Mutating a nanobody against phosphoribosyl-ATP pyrophosphatase

The target is a bacterial phosphoribosyl-ATP pyrophosphatase: MLVEPKGPACHTGSYSCFSSADAGFKESEPDPDRYAILTELQNVIAQREKEMPKDAYTTYLFEKGVDKILKKVGEEAGEVIIAAKNRDPEELKWESADLLYHLLVLLQEQKLPFDEVLSVLKERHSK

The starting nanobody, numbered sequentially rather than by an antibody scheme, is: QVQLAESGGGLVQPGGSLRLSCSASGGELMDYNTGWYRQAPGKQRELVASIVDPILGITNYADSVKGRFTISRDNVEKRVYLEMNNLKPEDTAVYYCNAWTKHVNYWGQGTQVTVSS

All structures here are computed, and every binding outcome is a prediction from a modeled interface, not a measurement.

Round 1 applies E28D/M30F to CDR1 of the starting design. The binder's Glu28 and Met30 both lie against target Tyr60, and Glu28 forms a salt bridge with target Lys64. Computed binding goes up, and this variant becomes the reference, the best design so far. Asp28 keeps the old contacts and adds a hydrogen bond to Tyr60, while Phe30 spreads across target Asp55, Ala56, Tyr57 and Tyr60. As the binder shifts, its framework Arg73 gains a hydrogen bond to the target backbone and its Asn75 loses some. Either the shorter acid or the broader ring could be responsible.

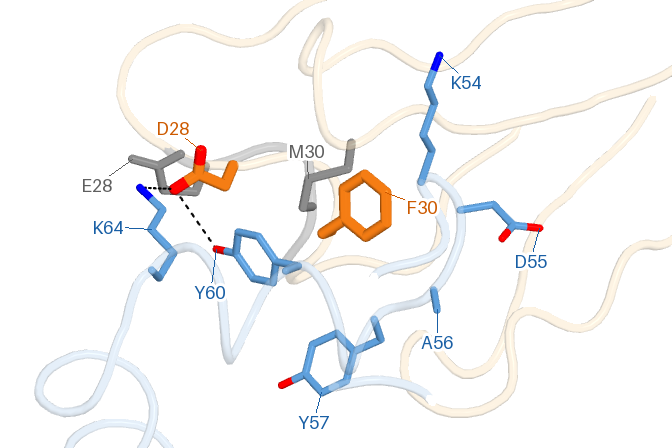
E28D/M30F near target Tyr57, Tyr60 and Lys64, with the old binder laid onto the new pose, old side chains in gray, new ones in orange and target residues in blue. In every panel, a dashed line is a polar contact in that particular model; the text follows the consensus of the predictions, so the two can differ.

Round 2 tries I55L in CDR2, where the binder's Ile55 nestles against target Tyr57, Tyr101 and His102. The variant is a poorer predicted binder. Leu55 still touches both tyrosines but no longer His102. The two side chains are equal in size and branch at different carbons, so this aromatic patch seems sensitive to shape.

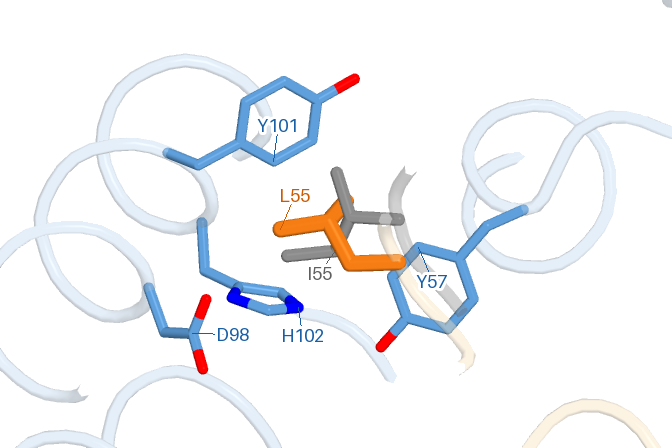
I55L beside target Tyr57, Tyr101 and His102.

Round 3 combines N33L/V52M, in CDR1 and CDR2, at binder positions with no steady target contact. Predicted binding is greatly reduced. Leu33 remains out of contact and Met52 only grazes target Phe18. Meanwhile, the binder's Asp28 loses its bonds to target Tyr60 and Lys64, and its Phe30 leaves target Ala56. One or both mutations may disturb the way the loops sit.

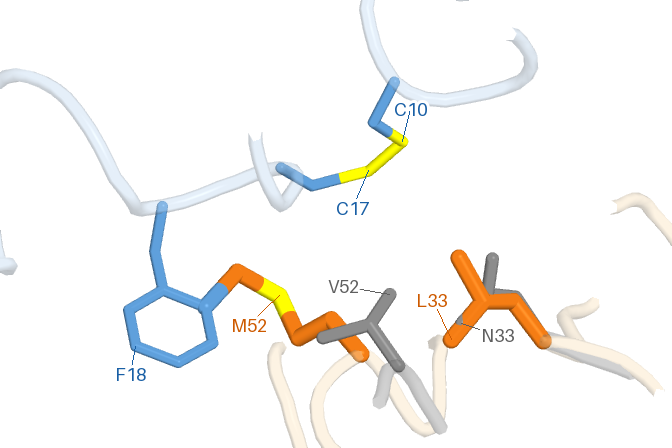
N33L/V52M near target Cys10, Cys17 and Phe18, with the old binder laid onto the new pose.

Round 4 introduces two tryptophans, D28W/D53W. The binder's Asp28 bonds to target Tyr60 and Lys64, whereas Asp53 in CDR2 has no stable partner. The variant ranks far lower. Trp28 rests on those same target residues without the hydrogen bond or salt bridge. Trp53 meets target Tyr15, Phe18 and Trp94 and hydrogen-bonds to Asp98, and the binder's Trp100 and Trp107 reach the target's N-terminal stretch. The extra contact may not repay the lost polar bonds, though the two mutations cannot be separated.

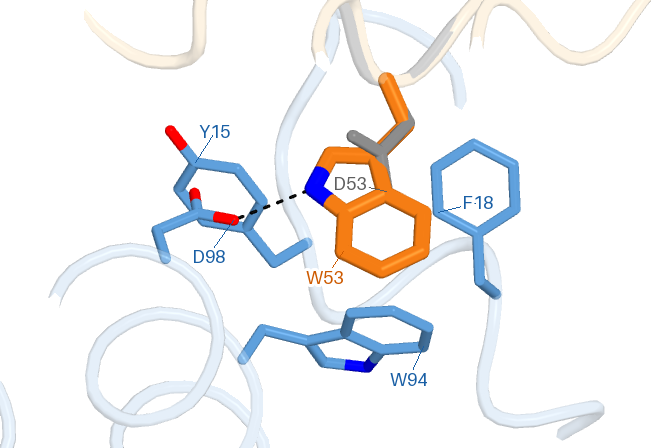
D53W among target Tyr15, Phe18, Trp94 and Asp98, with the old binder laid onto the new pose.

Round 5 tests I55Y, replacing the binder isoleucine that touches target Tyr57, Tyr101 and His102. This is predicted to diminish binding sharply. Tyr55 keeps both tyrosines and hydrogen-bonds to target Asp98, but loses His102, and the neighboring binder Pro54 comes off Tyr57. The ring probably needs more room than the site offers.

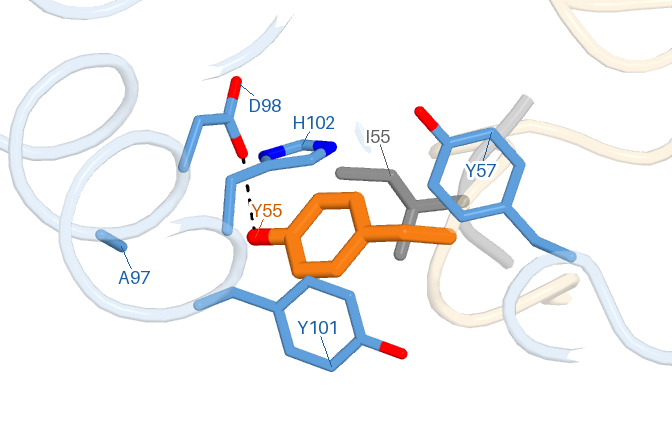
I55Y with target Tyr57, Asp98, Tyr101 and His102.

In round 6, F30R puts a charge where the binder's Phe30 covers target Asp55, Ala56, Tyr57 and Tyr60. Computed binding goes down steeply. Of these, Arg30 retains only Tyr60, though it forms a salt bridge with target Glu63 and the binder's Leu56 picks up target Tyr15. The binder's Asp28 loses its polar bonds, and its Arg73 lets go of the target backbone. The new ion pair appears to come at the expense of more useful interactions.

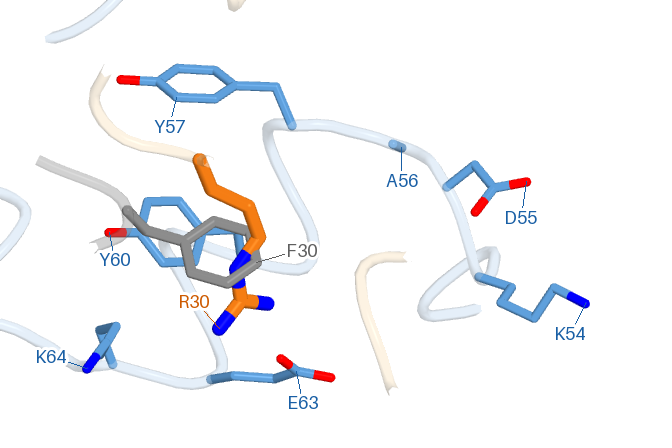
F30R near target Tyr57, Tyr60, Glu63 and Lys64.

Round 7 makes D28S alone, changing the binder aspartate that bonds to target Tyr60 and Lys64. The result is a much poorer predicted binder. Ser28 still touches Tyr60 but makes neither the hydrogen bond nor the salt bridge. This single mutation is good evidence that the carboxylate matters, presumably because it serves both partners at once.

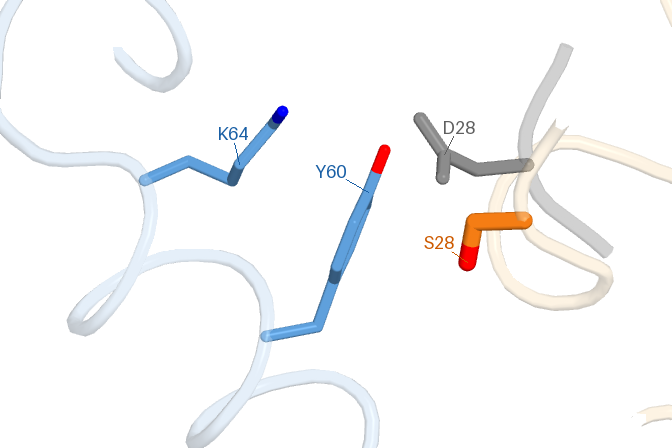
D28S beside target Tyr60 and Lys64.

Round 8 moves to CDR3 with N105I, at a binder asparagine that has no lasting contact with the target. Predicted binding is essentially unchanged, and the reference stays. Ile105 finds no partner either, so its added hydrophobic surface probably has nothing to act on.

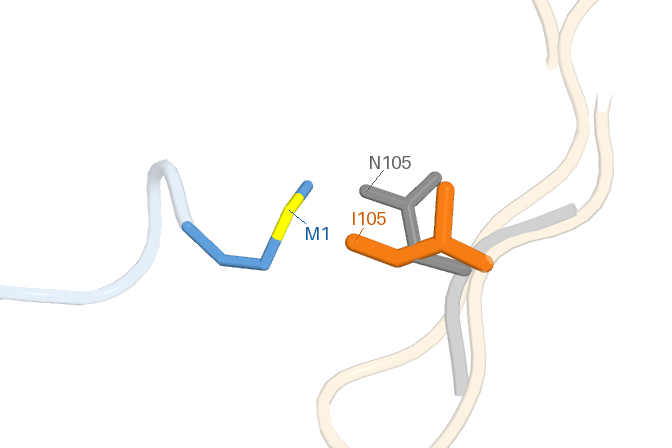
N105I with target Met1.

Round 9 pairs I55L/W100V. The binder's Ile55 sits on target Tyr57, Tyr101 and His102, while Trp100 in CDR3 makes no steady target contact. The pair ranks far lower than the reference. Leu55 again misses His102, and Val100 has no stable partner. Since I55L alone cost less, the further drop points to Trp100, for a reason its contacts do not reveal.

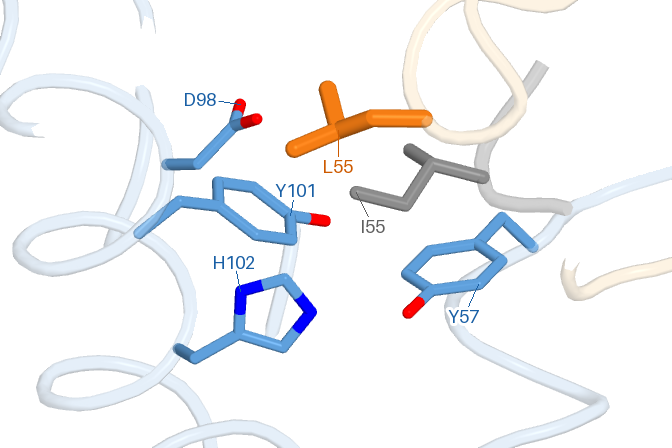
I55L against target Tyr57, Tyr101 and His102.

Round 10 changes CDR2 with D53N/I55V, neutralizing the binder's unpaired Asp53 and shortening Ile55 on its aromatic patch. Predicted binding is reduced. Asn53 only brushes target Tyr15, Trp94 and Asp98. Val55 keeps target Tyr57 and Tyr101 but not His102, and the binder's Phe30 slips off target Ala56. Valine may fill the site less well, although Asn53 could share the blame.

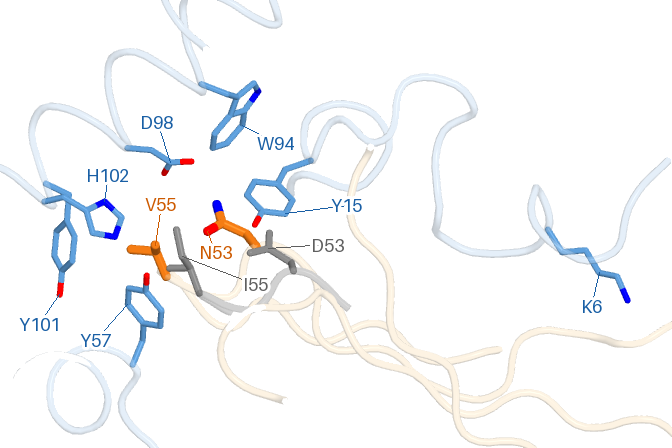
D53N/I55V near target Tyr15, Tyr57, Trp94, Asp98, Tyr101 and His102.

Round 11 brings N33Q/I55M, lengthening the binder's non-contacting Asn33 and giving Ile55, on the same patch, an unbranched replacement. Computed binding goes far down. Gln33 stays out of contact. Met55 keeps target Tyr57, Tyr101 and His102 and adds Asp98, but the binder's Pro54 loses Tyr57. Reaching His102 is thus no guarantee of success. Methionine may displace its neighbor, or position 33 may tolerate change poorly.

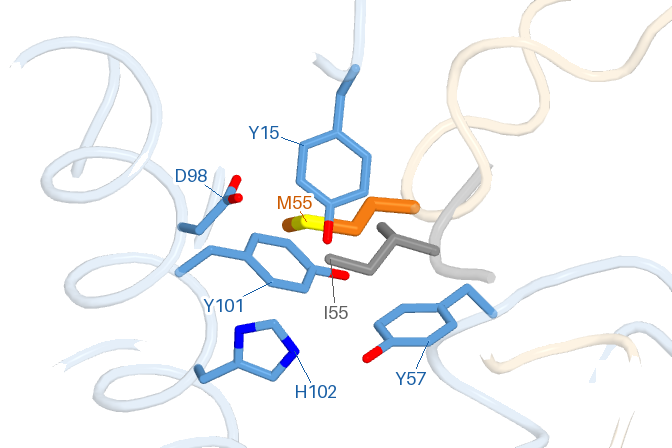
I55M among target Tyr57, Asp98, Tyr101 and His102.

Round 12 tests W100S by itself, at the binder tryptophan that lacks a steady target partner. The mutation is predicted to diminish binding greatly. Ser100 has no partner either, yet the binder shifts and its Asp28 loses the hydrogen bond to target Tyr60. Together with round 9, this suggests that the large ring supports the nanobody's own structure, perhaps by bracing CDR3.

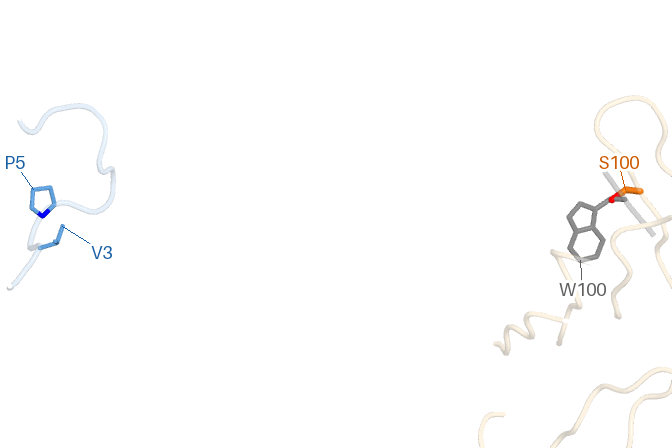
W100S with target Val3 and Pro5.

Round 13 tries D31E/N105M. In CDR1, the binder's Asp31 lies against target Tyr60, hydrogen-bonds to it and pairs with target Lys68, while Asn105 is unengaged. The variant ranks lower. Glu31 keeps those contacts and adds a salt bridge to target Lys72, but also approaches target Glu75. Met105 makes no steady contact. Repulsion between the acids may outweigh the new bridge. The neutral result of N105I makes Glu31 the likelier cause, without proving it.

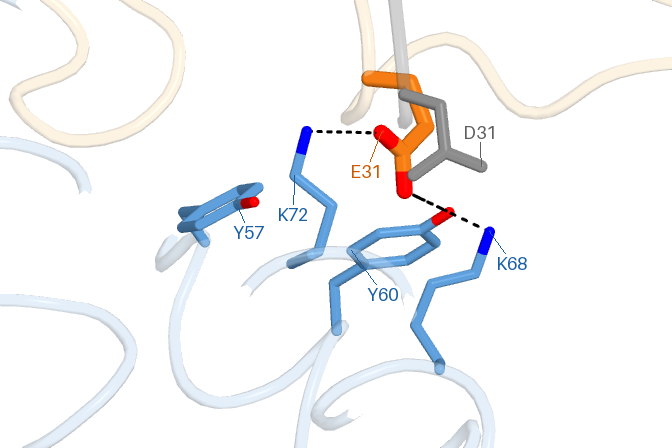
D31E near target Tyr60, Lys68 and Lys72.

Round 14 alters CDR3 with W100G/K102H. The binder's Trp100 has no steady contact, but its Lys102 forms salt bridges with target Glu79, Glu91 and Glu95. Predicted binding is severely reduced. The model cannot place this variant with confidence, so no new contacts can be read. Histidine, shorter and mostly uncharged, should suit the acidic cluster poorly, but the loss of Trp100 might be enough by itself.

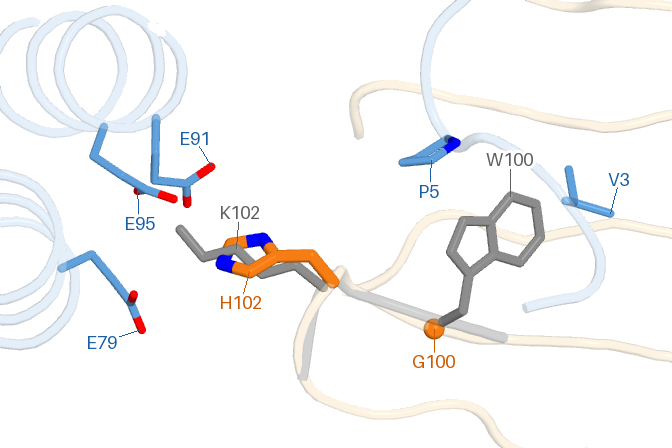
W100G/K102H with target Val3, Pro5, Glu79, Glu91 and Glu95, the variant laid onto the earlier design's pose.

Round 15 makes F30P, replacing the binder ring that spans target Asp55, Ala56, Tyr57 and Tyr60. The change is predicted to boost binding, and the variant, still carrying Asp28, becomes the reference. Pro30 touches only Tyr60. In the binder's framework, Asn75 leaves Tyr60 and regains its contact and backbone hydrogen bond with Ala56, while Lys78 settles against Tyr60. Proline may stiffen CDR1 in a useful shape and leave the framework room to approach.

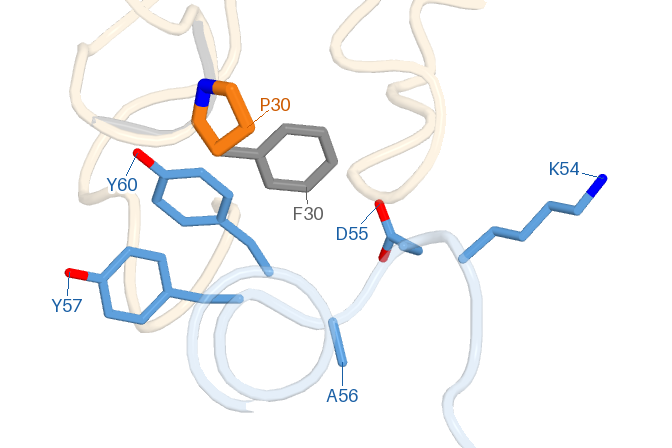
F30P beside target Asp55, Ala56, Tyr57 and Tyr60.

Round 16 applies P30L to the new reference, whose Pro30 rests on target Tyr60. The leucine variant is a far poorer predicted binder. It yields no reliable pose, so contacts cannot explain the drop. Hydrophobicity alone seems insufficient here, and proline's compact shape or backbone restraint may be what counts.

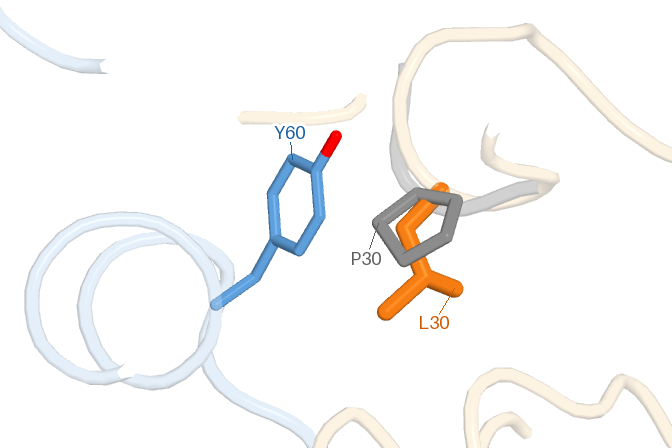
P30L with target Tyr60, the variant laid onto the earlier design's pose.

The best design overall comes from round 15 and differs from the start by E28D/M30P. It ranks far higher than the start, and its modeled interface is moderately confident.

Its sequence is: QVQLAESGGGLVQPGGSLRLSCSASGGDLPDYNTGWYRQAPGKQRELVASIVDPILGITNYADSVKGRFTISRDNVEKRVYLEMNNLKPEDTAVYYCNAWTKHVNYWGQGTQVTVSS

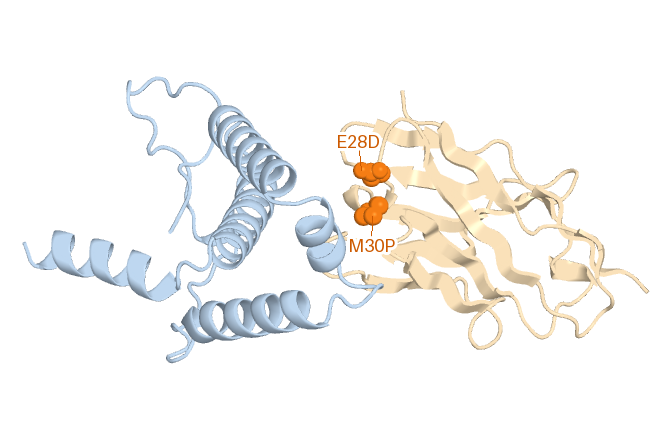
The final complex, with the target in pale blue, the binder in pale orange and the side chains that differ from the start as orange spheres.

The predictions favor a binder whose CDR1 gathers around the target's helical Tyr60. Short acids suit binder positions 28 and 31, each hydrogen-bonding to that tyrosine and pairing with target Lys64 or Lys68, respectively. Between them, position 30 does best with proline, followed by phenylalanine. In CDR2, binder Pro54 lies on target Tyr57 and Ile55 on Tyr57 and Tyr101, and every variant replacing that isoleucine ranks lower. In CDR3, the models favor keeping the positive Lys102 among target Glu79, Glu91 and Glu95, though it is never changed alone, and keeping the bulky Trp100 despite its lack of steady contact. Binder His103 hydrogen-bonds to target Glu79, and framework residues 73 to 76 hold the target's Lys54 to Ala56 loop, but these positions are untested.

The predictions argue against removing the acid at binder position 28, putting arginine or leucine at 30, reshaping Ile55 or shrinking Trp100. Paired mutations also suggest caution with a longer acid at 31 and with changes at 33, 52 and 53. Throughout, extra contacts are a poor guide to computed binding, especially when they displace the ones already in place.